Engineer: The surface this binder covers is mostly a loop on a bacterial ferredoxin, along with nearby helical turns, a little strand and the end of the chain.

The target sequence is MTTLTIQPSGTVFEAEAGSSLLAAIIAAGEKLVSKCGGEASCGACHVFVTEGRKGISRMTPAENAKLDTIIGVSSKSRLACQVKLGTEPVTVELLGALSGF

The starting design is SNYMKRMRKKRVVRKLLALSREIINELDPNSKKAQILFIQRERLKRDLEEVESDEELAETLRFVRNFAVLVSKKFGLYRFLDRIEEIAAQQ

In silico complex, binder last:
């Protein structure tokens, strides 16, 4: 189990290690969608991981390629559908209007 | 030296951040889209200020270059693309 903190709402959710970050965000009651496999549609699950980046699964070349097509990408960017939680606490920030690009 | 190479790369990133501001300034400055893009540019500027490793610097360069390219393409500002690549090649 690990603690997932979701900003800006402040929601704290207990998630299973090895589970998908996207699934955990949805289970916590937040609105986040993904059309995995599509180009621009995968940008909908784009989040910033602000704490606990070392404890989550590493970025794959496929995720990197998808991120290269998204305007809002920064050093903390992940596609939530591509992230598996570990045992360490994680904080994510949902991007709001930036995710519409 | 490695210090000199790092400083050249940081200068390239700063030039790309400056060009990104020029690109966004081509949009209506009061538009919500321009305001959102300025905020993202400031986020990328902070990323550069917080760089601690050569890997982080290389990632920041890639993100800033991609930001400039993708904004230019999305808003049809194709005249900036050659300038972006010319600056990116100066590292």
């Amino acid at each position: 189990m690990t603690t997932l903190t979701i900003q800006p709402s402040g929601t704290v959710f207990e998630a299973e290690a090895g589970s998908s970050l996207l699934a955990a965000i949805i289970a916590a009651g937040e609105k986040l969608v993904s059309k995995c496999g599509g180009e621009a549609s995968c940008g909908a699950c784009h989040v910033f991981v602000t704490e606990g980046r070392k404890g989550i699964s590493r970025m794959t070349p496929a995720e990197n390629a998808k991120l290269d097509t998204i305007i809002g990408v920064s050093s903390k960017s992940r596609l939530a559908c591509q992230v598996k939680l570990g045992t360490e606490p994680v904080t994510v920030e949902l991007l709001g209007a930036l995710s519409g690009f | 030296s490695n210090y000199m190479k790092r400083m050249r790369k940081k200068r390239v990133v700063r030039k790309l951040l400056a060009l990104s501001r020029e690109i966004i300034n081509e949009l209506d400055p009061n538009s919500k889209k321009a305001q959102i893009l300025f905020i993202q540019r400031e986020r990328l500027k902070r990323d550069l200020e917080e760089v601690e490793s050569d890997e982080e610097l290389a990632e920041t360069l890639r993100f800033v270059r991609n930001f400039a390219v993708l904004v230019s393409k999305k808003f049809g500002l194709y005249r900036f693309l050659d300038r972006i690549e010319e600056i990116a090649a100066q590292q």

How do they meet?

Analyst: The binder's second and third helices lie against the target loop from I70 to K76 and reach target D68, L98 and F101. All structures and outcomes here come from computation, and no affinity has been measured. Each round is compared with the working design, the best so far.

Engineer: The first replacement in the binder is L70I. What happens?

Analyst: The predicted effect is strongly negative. L70, on the third helix, rests against target T69, I70 and I71, whereas the variant cannot be placed reliably. Isoleucine is equally hydrophobic but branches nearer the backbone, so shape may matter here.

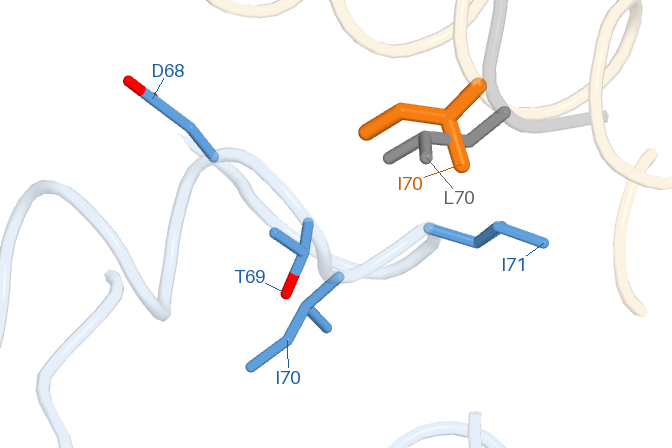
L70I beside target T69, I70 and I71, with the old side chain gray, the new one orange and target residues blue. In every panel, a dashed line is a polar contact in that particular model; the text goes by what most predictions agree on, which may be fewer bonds.

Engineer: What about Q40H with L70R?

Analyst: The pair is predicted to bind worse. On the second helix, H40 keeps glutamine's hydrogen bond to the target V73 backbone but loses the one to G72. R70 bonds to the backbone of target D68 and T69 but leaves target I70. Even with a new salt bridge from binder E50 to target K76, the polar gains apparently fall short.

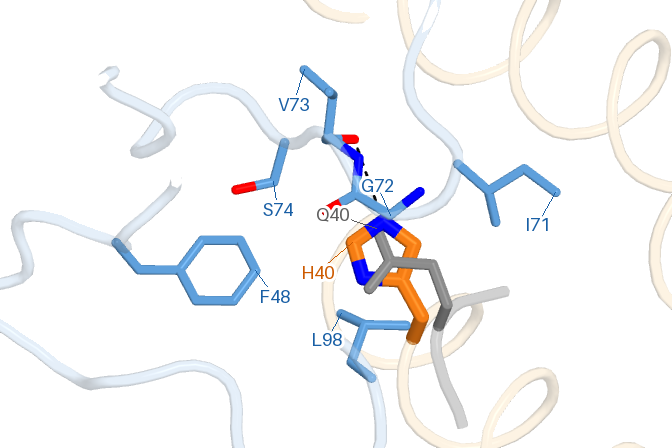
Q40H among target F48, G72, V73 and L98.

Engineer: And E59R?

Analyst: The modelled interaction gets stronger, and this becomes the working design. E59, on the third helix, has no steady partner, while arginine's longer chain reaches target M59. Binder R43 gains a salt bridge to target E93, I39 meets target L98, and Q40 moves its backbone bonding from target G72 and V73 to L98. The benefit may be partly indirect.

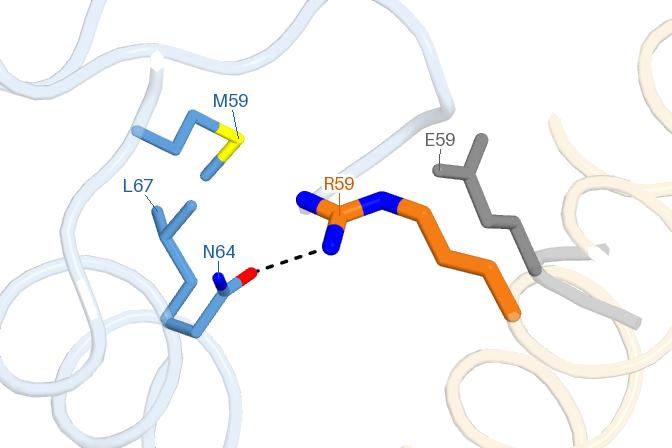
E59R near target M59, N64 and L67.

Engineer: What comes of R59Y with F63M?

Analyst: This design is predicted to bind more tightly, so both replacements carry forward. Y59 trades the contact with target M59 for a hydrogen bond to target N64. One turn along, flexible M63 lies against target V73, S74 and S75, where phenylalanine by now reaches only V73 and S74. The gain comes despite losing the binder's I39 contact and R43 salt bridge, and this round cannot divide the credit.

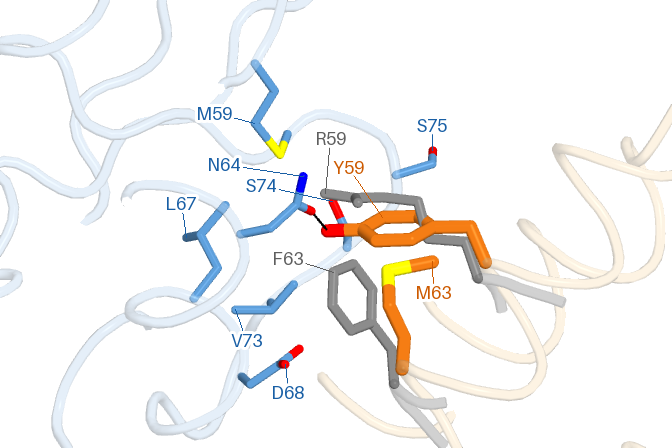
R59Y and F63M with target M59, N64, V73, S74 and S75.

Engineer: How does N66E fare?

Analyst: It is far less likely to bind, by the model. N66, on the third helix, hydrogen-bonds to target D68, and with glutamate no dependable arrangement emerges. Repulsion between neighboring carboxylates is a plausible cause.

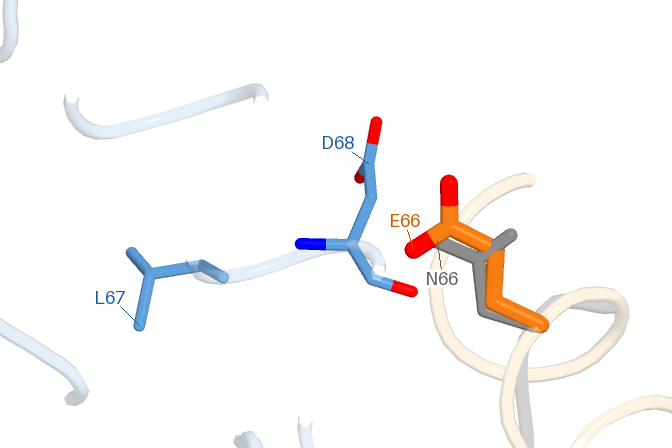
N66E near target L67 and D68, with the variant laid onto the earlier design's pose.

Engineer: Suppose we combine I36V and L70K.

Analyst: The modelled interaction gets much weaker. I36, on the second helix, touches target L98 and F101, and L70 covers target T69 through I71. The variant's placement is uncertain. Shortening one hydrophobic side chain and charging another could each contribute.

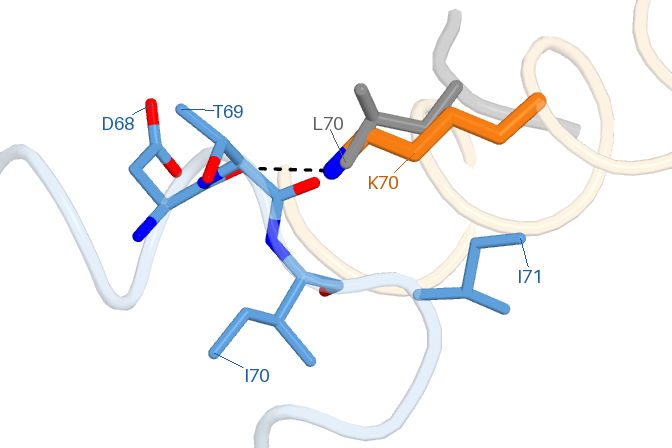
L70K beside target T69, I70 and I71.

Engineer: What does L37V do?

Analyst: It is predicted to bind far worse. L37, on the second helix, sits against target F101, which the shorter valine only grazes. Binder Q40 picks up contact and a backbone hydrogen bond with target I71, but that seems poor compensation for less cover on the aromatic ring.

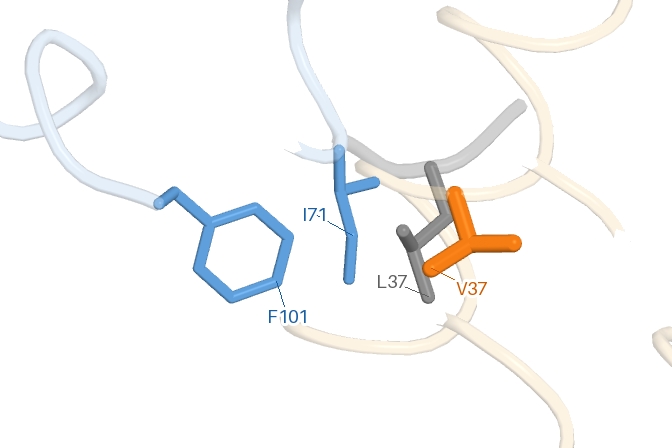
L37V with target I71 and F101.

Engineer: And R62Y together with N66K?

Analyst: The predicted effect is sharply negative. R62 and N66, a turn apart, hold target D68 through a salt bridge and a hydrogen bond, and the variant finds no convincing position. Lysine might seem suited to aspartate, but its charge does not rescue this pair.

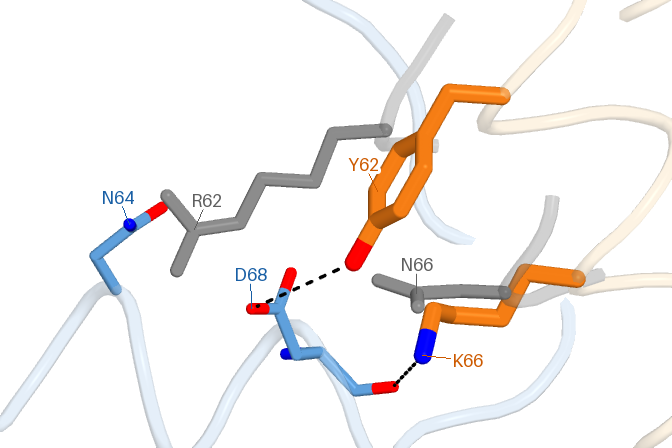
R62Y and N66K near target N64 and D68.

Engineer: Where does K33F leave us?

Analyst: Predicted binding is about the same, so the working design stays. Lysine and phenylalanine both touch target F101 from the second helix, while binder N66 loses some close contact with target D68. An extra aromatic ring brings no evident benefit.

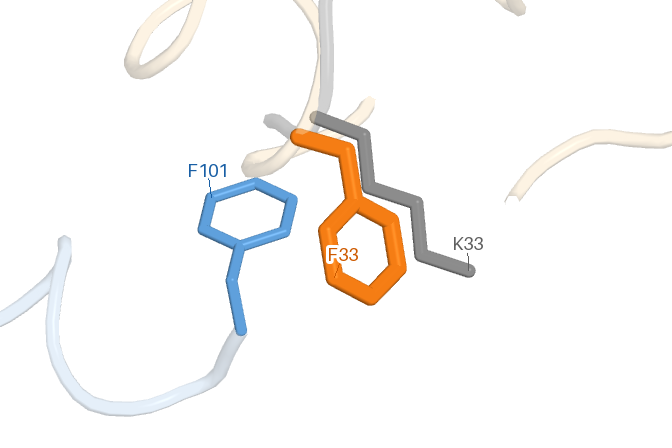
K33F beside target F101.

Engineer: Then K33L with L70S?

Analyst: That design is much less likely to bind, by the model. K33 meets target F101 and L70 meets target T69 through I71, but the new contacts cannot be read with confidence. Since position 33 tolerates phenylalanine, I suspect the small, polar serine, though it is not isolated.

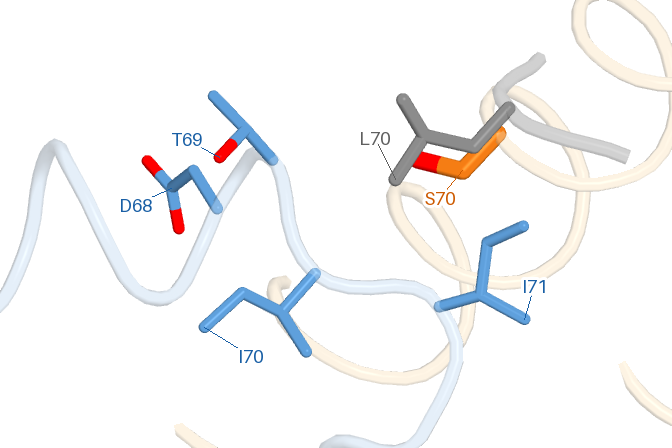
L70S near target T69, I70 and I71.

Engineer: What about L70Q alone?

Analyst: It is predicted to bind much more weakly. Glutamine still reaches target T69 and I71 but loses target I70. Together with the isoleucine result, this suggests the site prefers both leucine's shape and its nonpolar tip.

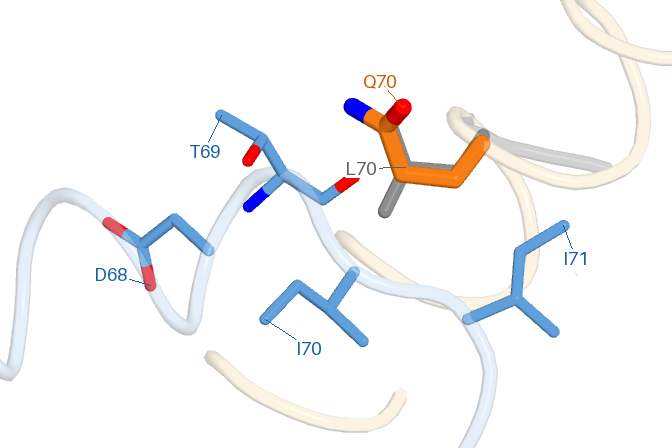
L70Q against target T69, I70 and I71.

Engineer: How do R43I and M63S behave together?

Analyst: The modelled interaction is essentially unchanged, and neither is kept. On the second helix, I43 touches target F48 as arginine does, while S63 only brushes target V73 and S74. Binder I39, Q40 and L44 gain contacts as I36 and N66 lose some, so the changes may cancel.

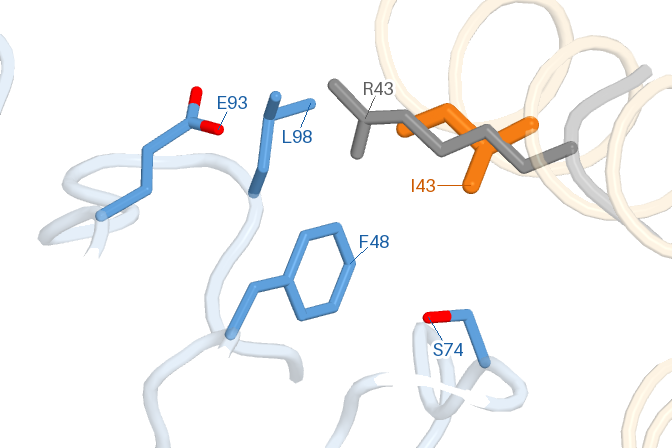
R43I with target F48, S74 and E93.

Engineer: What if M63F restores the original residue?

Analyst: The predicted effect is heavily negative. Both side chains reach target V73, S74 and S75. Binder Q40 gains a bond to the target G72 backbone and N66 loosens against target D68, which hardly explains so large a drop. With Y59 present, methionine is clearly preferred, perhaps because the bulky ring fits less comfortably.

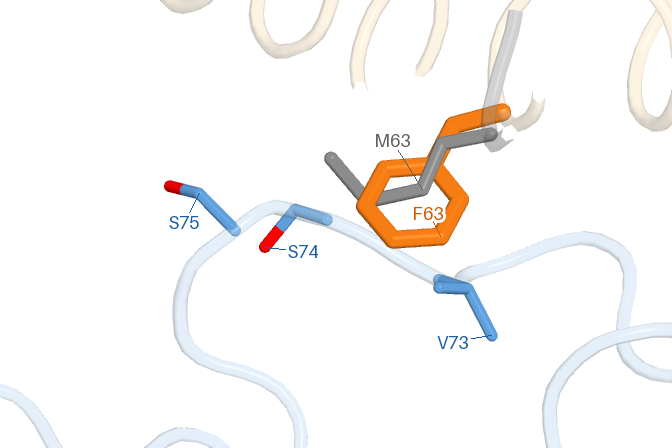
M63F along target V73, S74 and S75.

Engineer: What follows from K33D with Q40S?

Analyst: The pair is more likely to bind, by the model, and joins the working design. D33 still touches target F101. Q40 rests against target G72, whereas S40 only skims G72 and L98, and binder R43 regains its salt bridge to target E93. Smaller side chains may let the helix settle differently, but neither replacement can be credited alone.

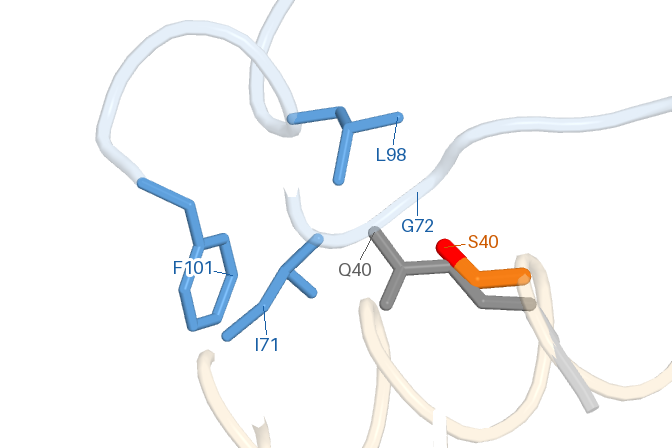
Q40S near target G72 and L98.

Engineer: And D47T with F75L?

Analyst: The modelled interaction weakens greatly. D47, on the second helix, hydrogen-bonds to both the backbone and side chain of target S75, while binder F75, on the third, meets target F101. The variant has no trustworthy placement. Losing either the carboxylate or the aromatic ring could be responsible.

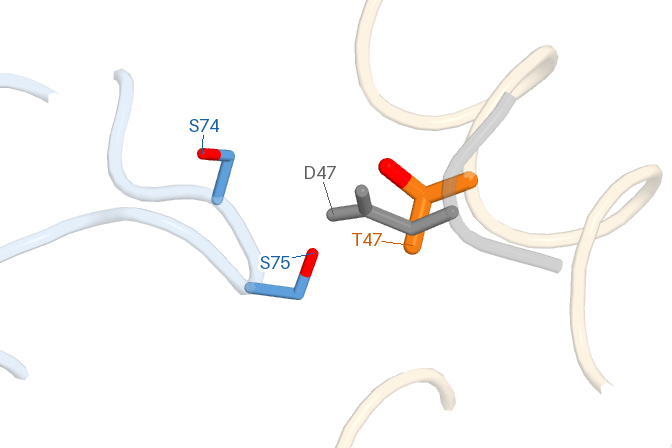
D47T beside target S74 and S75.

Engineer: What happens with R43I and R62S?

Analyst: They are predicted to bind far worse. I43 keeps target F48 but gives up arginine's contact with target S74 and its salt bridge to E93. S62 loses the links to target N64 and D68, and the binder shifts. Charge pairing probably helps position it. In the earlier, neutral round with R43I, there is no E93 bridge to lose.

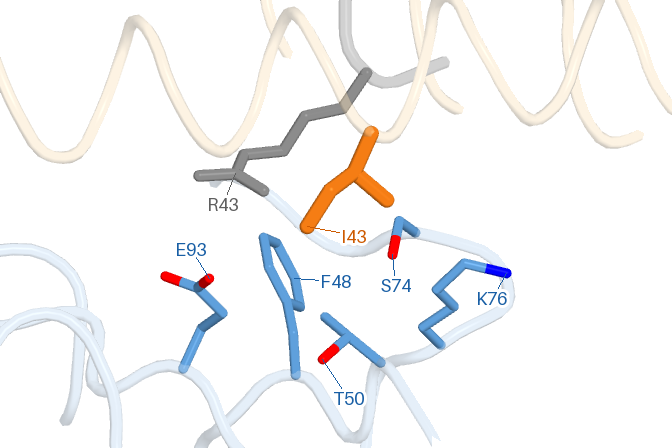
R43I with target F48, S74 and E93.

Engineer: How about E50D with N66H?

Analyst: This variant is predicted to bind more weakly. E50, on the second helix, forms a salt bridge with target K76, which the shorter aspartate does not sustain. H66 touches target D68 without asparagine's hydrogen bond. Either loss could matter, and both suggest that polar partners need the proper reach and geometry.

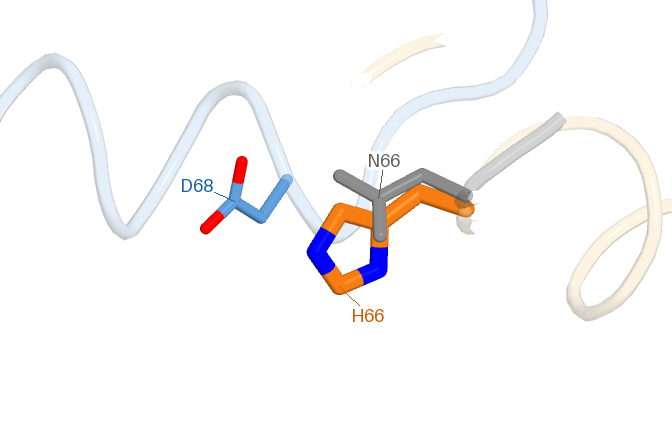
N66H beside target D68.

Engineer: What is the result of Y59E with M63H?

Analyst: The predicted effect is roughly neutral, so the working design stands. Y59 by now only lightly touches target M59, N64, L67 and V73, and glutamate has no lasting contact. H63 keeps target V73 and S74 but drops S75, while binder L44 closes on target S74. Tyrosine appears dispensable, at least in this combination.

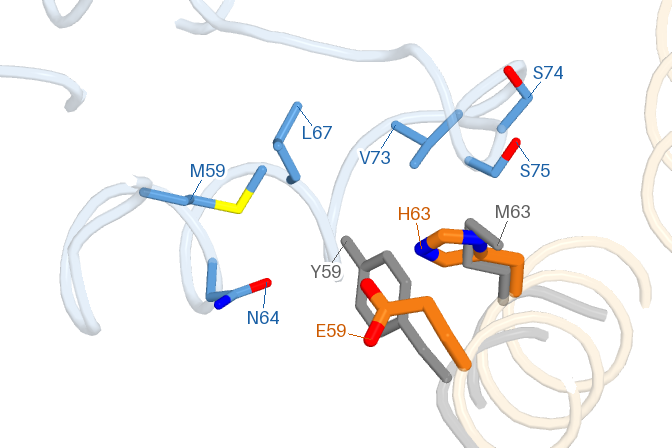
Y59E and M63H with target M59, N64, V73 and S74.

Engineer: And R43F with L44E?

Analyst: The chance of binding falls steeply, by the model, and the variant cannot be positioned reliably. Phenylalanine cannot reproduce R43's salt bridge to target E93, and glutamate puts a charge where L44 grazes target V73 and S74. Their separate effects are unknown.

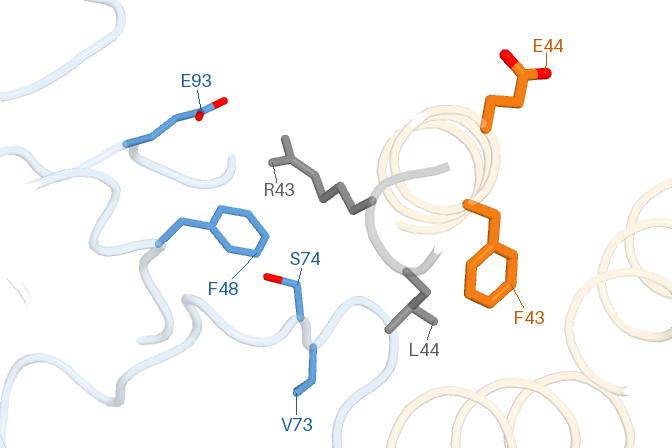
R43F and L44E near target F48, V73, S74 and E93, with the variant laid onto the earlier design's pose.

Engineer: Which design comes out best overall?

Analyst: The one carrying K33D, Q40S, E59Y and F63M relative to the start. It is predicted to bind far better than the starting design, with a confidently modelled interface.

Its sequence is SNYMKRMRKKRVVRKLLALSREIINELDPNSKDAQILFISRERLKRDLEEVESDEELAYTLRMVRNFAVLVSKKFGLYRFLDRIEEIAAQQ

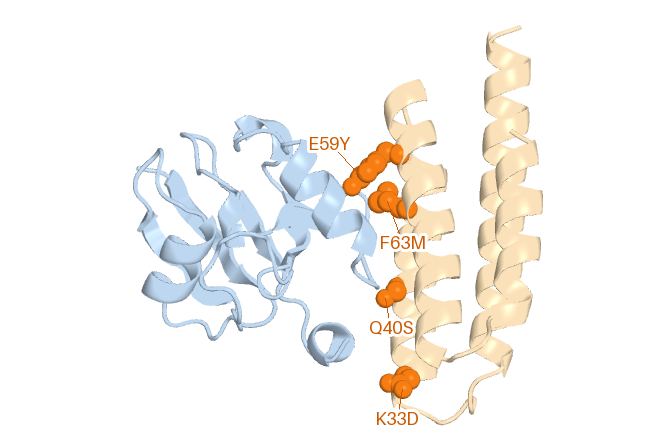
The whole final complex, with the target pale blue, the binder pale orange and side chains that differ from the start as orange spheres.

Engineer: So what does this target want from a binder?

Analyst: The predictions favor hydrophobic cover for target T69 through I71 and F101. Binder L70 and L37 have the clearest support, with I36, F67, V71, F75 and the nonpolar stem of K74 completing that surface. Around it, they favor matched polar partners: binder R62 and N66 for target D68, R43 for target E93, D47 for target S75 and E50 for target K76, though most of these are changed only in pairs. Methionine suits binder position 63, aspartate at 33 with serine at 40 is favored as a combination, and positions 33 and 59 appear adaptable. The predictions argue against replacing L70, shortening L37, putting an acid at 66, pairing F63 with Y59, or stripping away the arginines that meet the target's acidic residues.